The target is a bacterial GIY-YIG domain-containing protein.

Target sequence: MYVVYLRNPKGDGKAGYYVGMTGLAPVQRFKNHKQGIKAAGVVKRCGERLVPRLYAHLNPMPYAKALEMEVALADSLRKRGFTVYGGH

Starting antibody Fv, numbered sequentially along each chain: VH: EVQLVESGGALVQPGRSLRLSCAASGFTFSDYAMHWVRQAPGKGLEWVSGISGDGSNTGYADSVKGRFTISRDNAKNSLYLQVNSLRAEDTALYYCVKGGDDSPYDWRLLAIFAYWGQGTLVTVSS VL: DIVMTQFPLSLPVTPGEPASISCRSSQSLGPSSAFIFLDWYLQKPGQSPQLLIYLNSNRYSGVPDRFSGSGSGTDFTLKISRVEAEDVGVYYCMQSYTPPTFGQGTRLEIK

Here is the predicted structure of the unmutated complex.
């Protein structure tokens, strides 16, 4: 599981966040996004950096747990009023 | 090493204004949200204001909203707090605070206060 | 604003013994127990505050492992397994789920 900070993804000057999961290291997955490899478009366009403080302490985890945590984090951030992509 | 040095605190009468400054070094200043936290003499801590790394997003405690303005100059590695219409209850030691090492530009996401200055004292007295 | 209430306000301890400090929030600090936006700070006499615990249970770099944080919902606890003389000071909890607010502080003293 990982989180990417997105600069101005809606064009309104406000930050956004992408919450995802991967079998790769988060750094490698982020690099793949920026290179267009199975990329989320918003991460390729607007992704600037990972936010390890939110997720590094939770990794590694089983796939089913990763899916649960991805959804939980995205929900938490949305309830705080943040713009969030991914994280179903 | 991270260093935060505040200045501009003074003894002033109610209704006056001051500009507090914080000189930052030892990190890429524009990559981090910055905050002001104050502590009245003998009292607890109170968050005052926060600003994103690029300066585009700011927040204020209700007690100072409309009177205080946070700003930054990333070319000078400096954080500012304009404190207007000062009241006796604004008397406090004002700390400059850097967010945690992994904080993004958004002050709201991770207000993790890992580095603090020594503070600058504002005294509002008639 | 979310009100943070600490208990006790004053905590005299004997060195080598455990200590426990409670913090209660007026609202939940997140919908998931895995993402609780609560920090603990220590202010030693004459010093600026220092970060101990972030996101409820994560020790900040350089913080001794005798410090631990836990809790969920609205109830949170900082534990010190064996108090040392250097642990004297005022402990603050802080929520950052909304614009930050601090508890009123718990003064830990050697008796």
């Amino acid at each position: 599981m990982y989180v990417v900070y997105l600069r101005n993804p809606k064009g309104d000057g406000k930050a956004g966040y992408y919450v995802g999961m991967t079998g790769l290291a988060p750094v490698q997955r982020f690099k793949n996004h920026k290179q267009g490899i199975k990329a989320a478009g918003v991460v390729k366009r607007c992704g600037e950096r990972l936010v390890p403080r939110l997720y590094a302490h939770l990794n590694p985890m089983p796939y089913a747990k990763a899916l649960e945590m991805e959804v939980a984090l995205a929900d938490s951030l949305r309830k705080r009023g943040f713009t969030v992509y991914g994280g179903h | 090493e991270v260093q935060l040095v505040e200045s501009g605190g003074a003894l002033v009468q109610p209704g006056r204004s001051l500009r507090l400054s914080c000189a930052a070094s030892g990190f890429t200043f524009s990559d981090y949200a910055m905050h002001w936290v104050r502590q009245a003499p003998g009292k607890g801590l109170e968050w005052v204001s926060g600003i994103s790394g690029d300066g585009s997003n700011t927040g204020y405690a209700d007690s100072v909203k409309g009177r205080f303005t946070i700003s930054r100059d990333n070319a000078k590695n400096s954080l500012y707090l304009q404190v207007n219409s000062l009241r006796a209850e604004d008397t406090a030691l004002y700390y400059c605070v850097k967010g945690g090492d992994d904080s993004p530009y958004d002050w709201r996401l991770l207000a993790i206060f890992a580095y603090w200055g020594q503070g600058t004292l504002v005294t509002v007295s008639s | 604003d979310i009100v943070m209430t600490q208990f006790p306000l004053s905590l005299p301890v004997t060195p080598g013994e455990p200590a426990s400090i409670s913090c209660r929030s007026s609202q939940s600090l997140g919908p998931s127990s895995a993402f609780i936006f609560l920090d603990w700070y220590l202010q030693k006499p004459g010093q600026s505050p220092q970060l101990l615990i972030y996101l409820n249970s994560n020790r900040y770099s350089g913080v001794p492992d005798r410090f631990s944080g836990s809790g969920s919902g609205t109830d949170f606890t900082l534990k010190i397994s064996r108090v040392e003389a250097e642990d004297v000071g005022v402990y603050y909890c802080m929520q950052s789920y909304t614009p930050p607010t601090f508890g009123q502080g718990t003064r830990l003293e050697i008796k």

Nothing here is measured: all structures and outcomes are computed predictions.

## Candidate 1: H:D102N and L:F37W

H: and L: mark the binder's heavy and light chains; target residues have no prefix. H:D102N replaces a CDR-H3 aspartate that forms a salt bridge with R53. L:F37W enlarges a CDR-L1 ring resting against L54 and R80.

Together, the swaps make predicted binding stronger, and this becomes the current lead. L:W37 keeps the old contacts, reaches L73 and L77, and hydrogen bonds to S76. H:N102 gives up the salt bridge and only grazes the target. The indole probably suits this helical surface because it offers both a broad nonpolar face and a hydrogen bond donor, though this pair alone cannot apportion the credit.

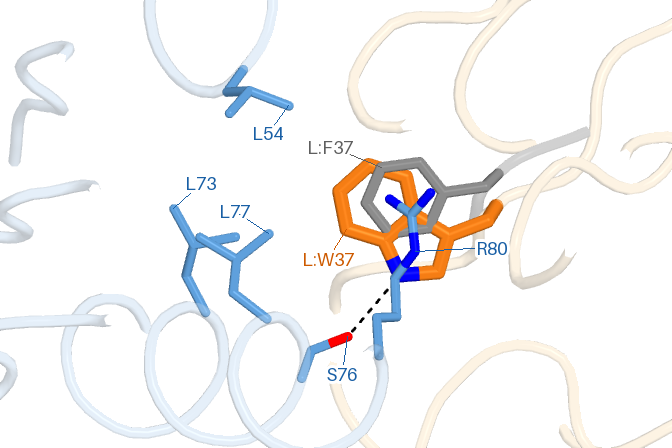
L:F37W beside L54, L73, S76, L77 and R80, with the old side chain gray, the new one orange and target residues blue. Throughout, dashed lines are the polar contacts of just the one model drawn; some don't hold up in repeat predictions, and the text doesn't count them.

## Candidate 2: H:I112Y and L:Y54W

H:I112Y changes a CDR-H3 residue that just brushes R53. L:Y54W changes a framework tyrosine lying against the same arginine.

The modelled grip on the target tightens, and both swaps join the current lead. H:Y112 leans on R53 and hydrogen bonds to it. L:W54 covers R53 and H57, while L:N58 loses its hold on H57. Aromatic rings pair well with the flat groups of arginine and histidine, so either swap or both may be responsible.

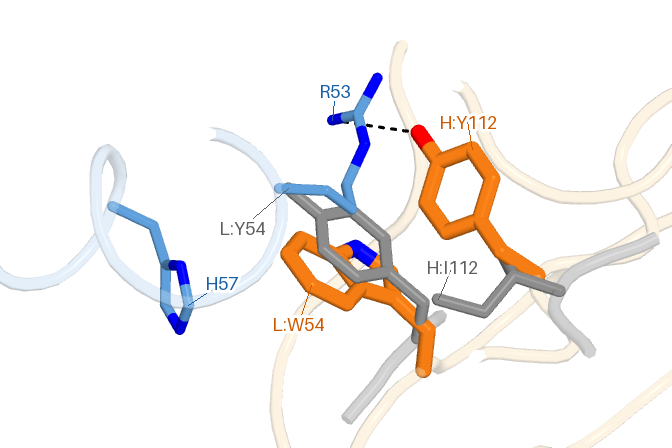
L:Y54W and H:I112Y with target residues R53 and H57.

## Candidate 3: L:W37F

L:W37F restores phenylalanine where tryptophan contacts L54, L73, L77 and R80 and hydrogen bonds to S76.

For this binder, the swap is predicted to hinder binding, so the current lead stands. L:F37 retains only R80. This single swap isolates the value of the tryptophan, which likely comes from reaching the leucines and bonding to S76.

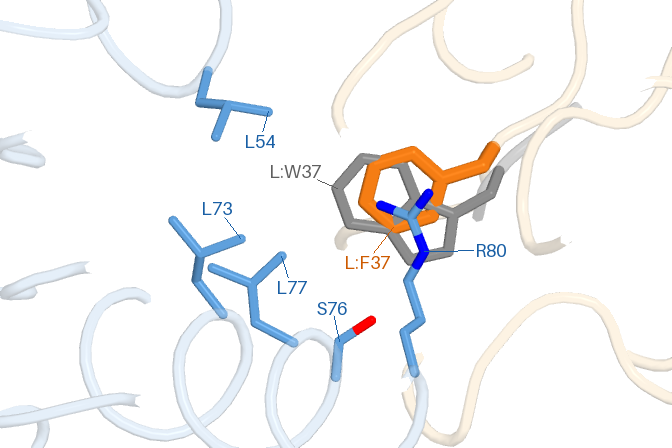
L:W37F among target residues L54, L73, S76, L77 and R80.

## Candidate 4: H:D101A

H:D101A removes a CDR-H3 carboxylate that pairs with R53 in the starting design but hardly meets it in the current lead.

With this swap, the computed association seems to hold, and the current lead is kept. H:A101 skims V51. Nearby, H:N102 and H:S103 gain hydrogen bonds to R49 and Y17 respectively, while H:Y105 loses its backbone bond to Y5. The aspartate appears dispensable, perhaps because other residues now engage R53.

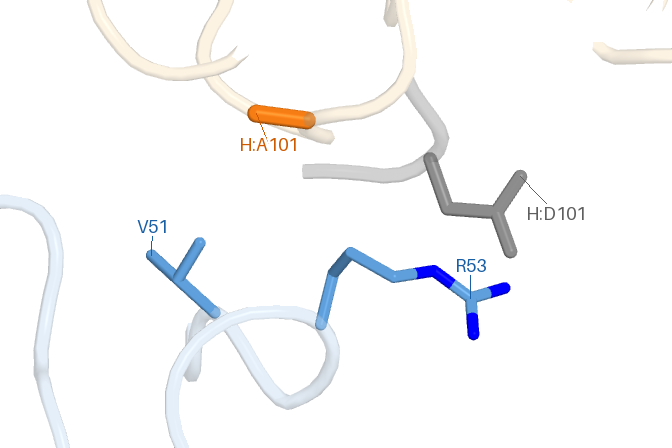
H:D101A with target residues V51 and R53.

## Candidate 5: L:W54Y and L:N58K

L:W54Y shrinks the ring covering R53 and H57. L:N58K puts lysine at a CDR-L2 position in faint contact with H57.

Judged against the current lead, the pair confers diminished predicted binding and is dropped. L:K58 settles against H57, but L:Y54 scarcely reaches R53. The heavy chain also loses contacts, including a salt bridge from H:D31 to R49. The smaller ring is a plausible cause, though the added positive charge could contribute.

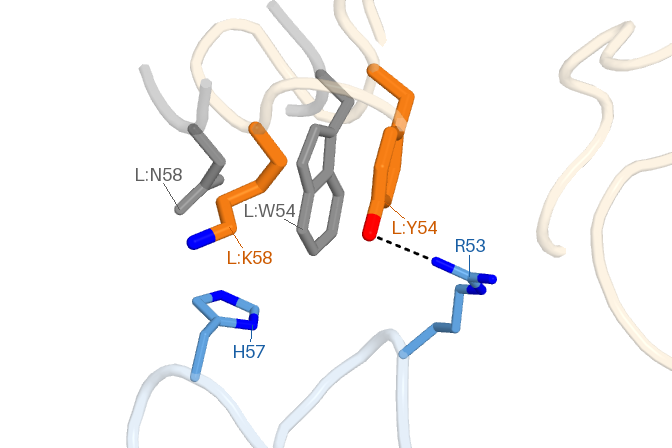
L:W54Y and L:N58K with target residues R53 and H57.

## Candidate 6: H:N102D and L:W37F

H:N102D restores a charge where asparagine lightly touches V51 and P52. L:W37F again removes the indole spanning L54, L73, S76, L77 and R80.

These swaps make predicted binding far weaker, and neither is kept. The binder cannot be placed reliably, so there are no new contacts to read. Since the loss exceeds that from L:W37F alone, asparagine seems preferable to aspartate at H:102, at least alongside L:F37.

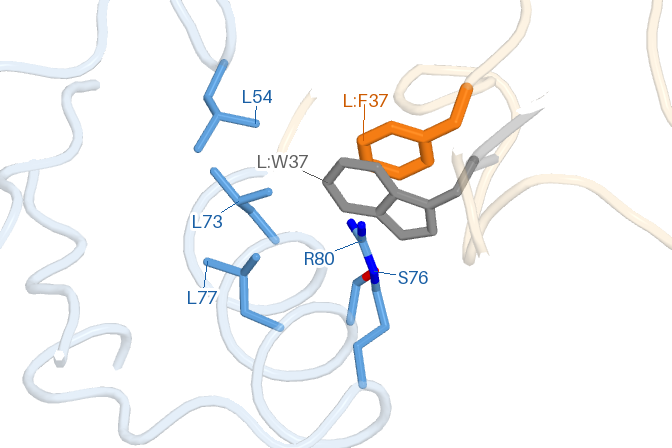
L:W37F with target residues L54, L73, S76, L77 and R80.

## Candidate 7: H:L109W and L:W37E

H:L109W enlarges a CDR-H3 leucine that nestles among Y17, L54 and F82 while its backbone bonds to R80. L:W37E puts an acid in place of the indole facing the target's leucines and R80.

The variant's expected grip loosens greatly, and the current lead stays. No dependable bound arrangement emerges. Burying a carboxylate against leucines is probably costly even with R80 nearby, and tryptophan may crowd the H:109 site, but the effects cannot be separated.

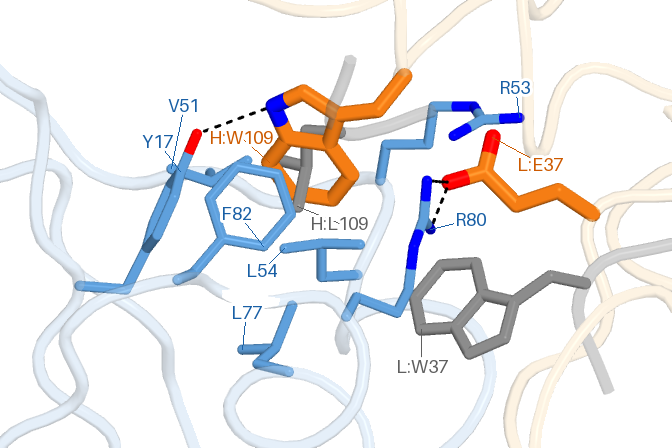
H:L109W and L:W37E with target residues including Y17, L54, L77, R80 and F82.

## Candidate 8: H:D106I

H:D106I replaces a CDR-H3 aspartate that hydrogen bonds to Y17 through its side chain and to Y5 through its backbone.

The swap severely hinders modelled binding and is set aside. H:I106 lies against Y17 and F82, but both hydrogen bonds vanish, as does the backbone bond from H:Y105 to Y5. H:R108 also comes close to the like-charged R80. The aspartate likely organizes a polar network that nonpolar contact cannot replace.

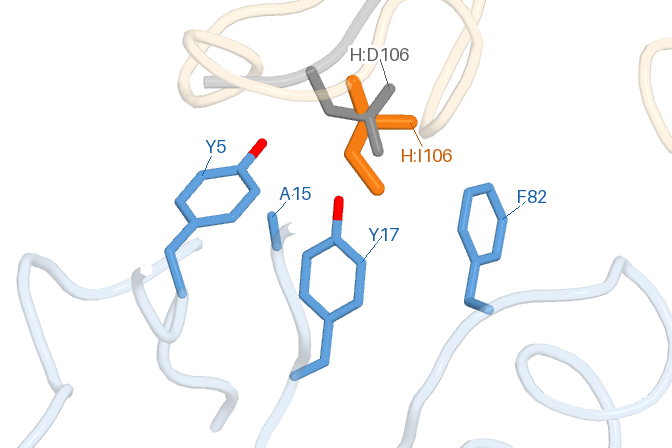
H:D106I with target residues Y5, A15, Y17 and F82.

## Candidate 9: H:L109F and L:W37D

H:L109F puts a ring where leucine meets Y17, L54 and F82. L:W37D puts a short acid where tryptophan meets L54, L73, S76, L77 and R80.

With these swaps, the predicted association seems to deteriorate sharply, leaving the current lead in place. The binding geometry is too uncertain to interpret. As in candidate 7, a charge facing the leucines is a likely culprit, and the aromatic at H:109 cannot be judged by itself.

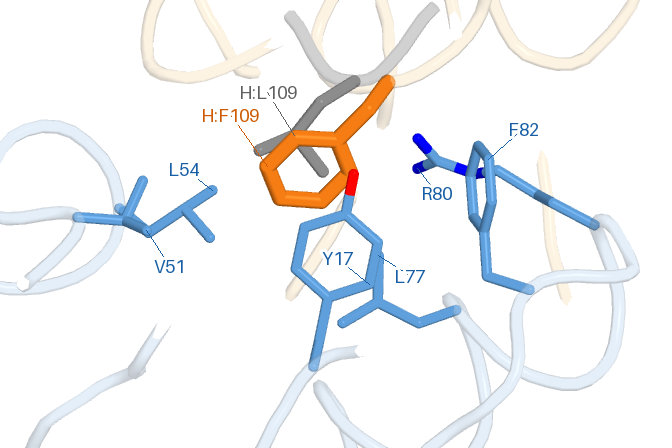
H:L109F with target residues Y17, V51, L54, L77, R80 and F82.

## Candidate 10: H:D31N and L:S32L

H:D31N neutralizes the CDR-H1 aspartate paired with R49. L:S32L changes a CDR-L1 serine in glancing contact with A72.

Relative to the current lead, the pair confers essentially no change in computed binding and is not adopted. H:N31 hydrogen bonds to R49, while L:L32 finds no lasting partner. The hydrogen bond may adequately replace the salt bridge, and a leucine with nothing to cover presumably adds little.

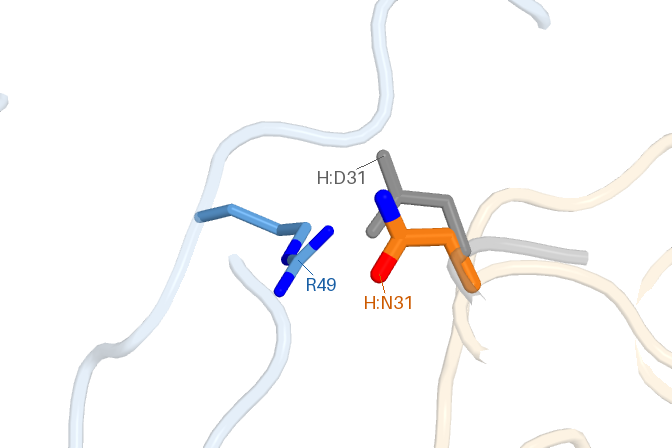
H:D31N with target residue R49.

## Candidate 11: H:N102E and L:P31K

H:N102E adds an acid where asparagine brushes V51 and P52. L:P31K replaces a CDR-L1 proline seated against S76 and K79.

The swaps make predicted binding weaker and are discarded. H:E102 gains a salt bridge to R49, but L:K31 sits near the positive K79. Repulsion or the loss of proline's rigidity may outweigh the new bridge, and the acid itself may be unhelpful, as aspartate seems to be in candidate 6.

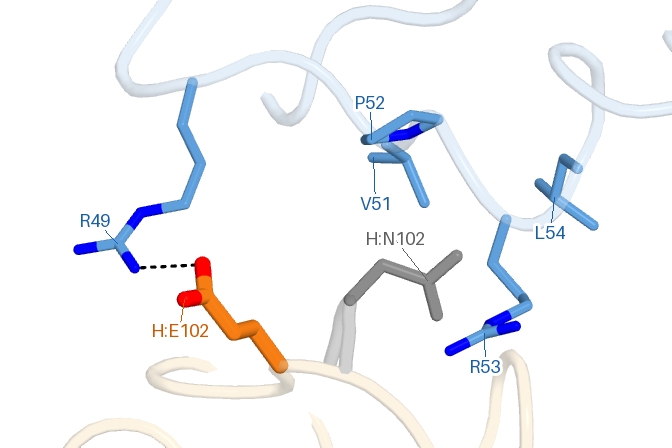
H:N102E with target residues R49, V51, P52, R53 and L54.

## Candidate 12: H:Y105D

H:Y105D replaces a CDR-H3 tyrosine that rests on Y5 and R7 and bonds to Y5 through its backbone.

The predicted grip tightens, and this variant becomes the current lead. H:D105 stays against Y5 and now hydrogen bonds to it through its side chain, while H:S103 gains a hydrogen bond to Y17. The smaller polar residue may let the loop fit these strand tyrosines better. Its charge could also suit the neighborhood of R7, although no salt bridge appears.

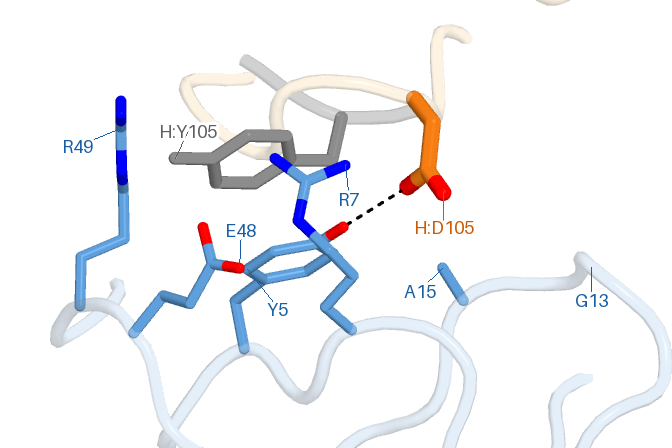
H:Y105D with target residues including Y5, R7 and R49.

## Candidate 13: L:L55I

L:L55I reshapes a CDR-L2 side chain that has no consistent contact with the target.

For this binder, the swap is about binding-neutral in the prediction and is not carried forward. L:I55 just reaches L54, and H:N102 gains contact with R49. A conservative change at the rim probably buries too little extra surface to matter.

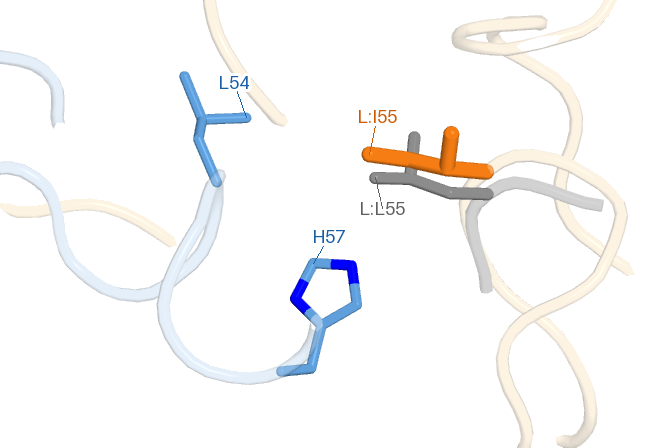
L:L55I with target residues L54 and H57.

## Candidate 14: L:W54Q

L:W54Q exchanges the framework indole over R53 and H57 for a flexible amide.

The modelled association seems to deteriorate greatly, so the current lead keeps its tryptophan. L:Q54 has no stable target contact. L:N58 returns to H57, but H:D31 and H:P104 lose their contacts with R49, and H:S103 no longer lies against Y17. Consistent with candidate 5, the large ring may both cover this helix and help position the heavy chain.

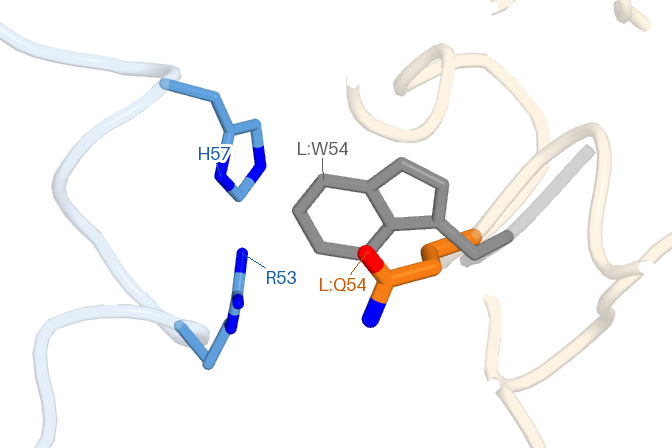
L:W54Q with target residues R53 and H57.

## Candidate 15: L:F35V and L:W37E

L:F35V shortens a CDR-L1 side chain lodged among L58, M69, A72 and L73. L:W37E replaces the neighboring indole on L54, L73, S76, L77 and R80.

Against the current lead, the pair confers greatly diminished predicted binding and is dropped. The complex has no trustworthy geometry. Removing both rings likely strips the loop of its main hydrophobic anchors, but every candidate with an acid at L:37 fares this poorly, so the cost of valine is unknown.

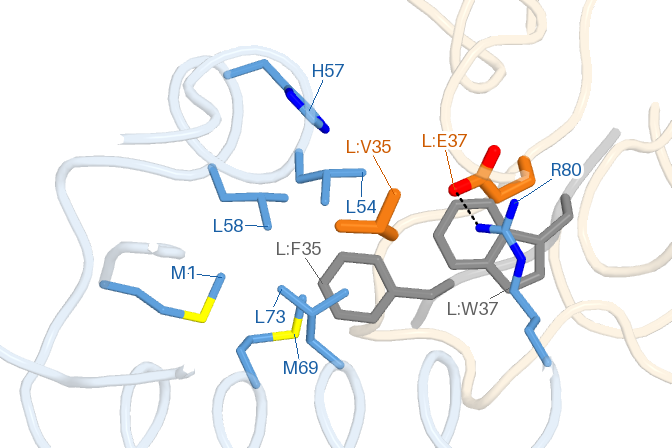
L:F35V and L:W37E with target residues including L54, L58, M69, L73 and R80.

## Candidate 16: L:G30V

L:G30V adds a branched side chain to a CDR-L1 glycine that only skirts S76.

The swap makes computed binding far weaker, and the current lead is unchanged. No reliable placement is found, so contacts do not explain the loss. Glycine may allow a backbone shape or close approach that the loop needs to present L:F35 and L:W37.

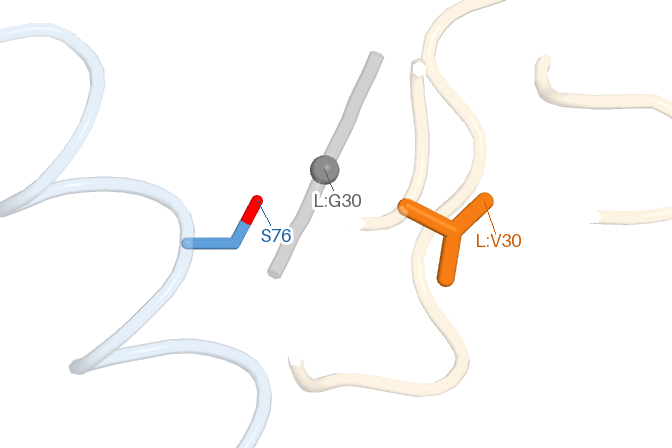
L:G30V with target residue S76.

## The resulting design

The best design overall is candidate 12, carrying H:D102N, H:Y105D, H:I112Y, L:F37W and L:Y54W. It is predicted to bind far better than the starting Fv, and its interface is modelled with confidence.

Final sequence: VH: EVQLVESGGALVQPGRSLRLSCAASGFTFSDYAMHWVRQAPGKGLEWVSGISGDGSNTGYADSVKGRFTISRDNAKNSLYLQVNSLRAEDTALYYCVKGGDNSPDDWRLLAYFAYWGQGTLVTVSS VL: DIVMTQFPLSLPVTPGEPASISCRSSQSLGPSSAFIWLDWYLQKPGQSPQLLIWLNSNRYSGVPDRFSGSGSGTDFTLKISRVEAEDVGVYYCMQSYTPPTFGQGTRLEIK

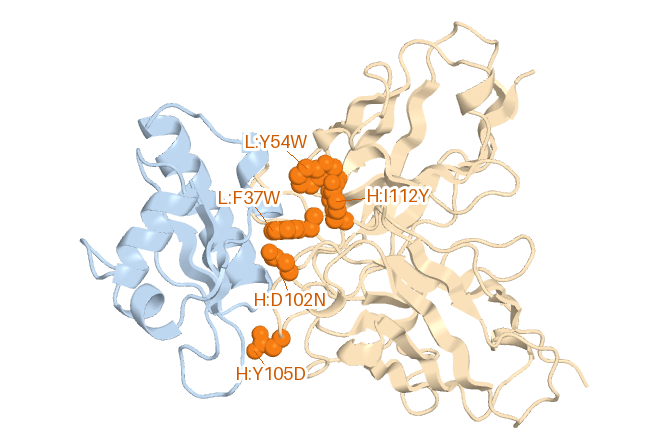
The whole final complex, with the target pale blue, the binder pale orange and the side chains that differ from the start as orange spheres.

## What this target wants

On the target's helices, the predictions favor large aromatics. The clearest cases are tryptophan at L:37, covering L54, L73, L77 and R80 while bonding to S76, and tryptophan at L:54, covering R53 and H57. L:F35 and H:L109 fill nonpolar patches and H:Y112 engages R53, though none is tested alone. Backbone groups from CDR-H3 and CDR-L3 hold R80.

On the strands, the predictions favor small hydrogen-bonding residues: aspartate at H:105 for Y5, aspartate at H:106 for Y17 and, less directly, asparagine at H:102. H:31, H:101, L:32 and L:55 tolerate the swaps tried, without gain.

The predictions argue against smaller residues in place of either tryptophan, a hydrophobic residue at H:106 and a branched side chain in place of L:G30. Paired swaps also cast suspicion on acids at L:37 and on lysine near K79. Although the site is rich in arginine, adding a salt bridge does not by itself ensure better predicted binding; aromatic coverage and well-placed hydrogen bonds are the better guides.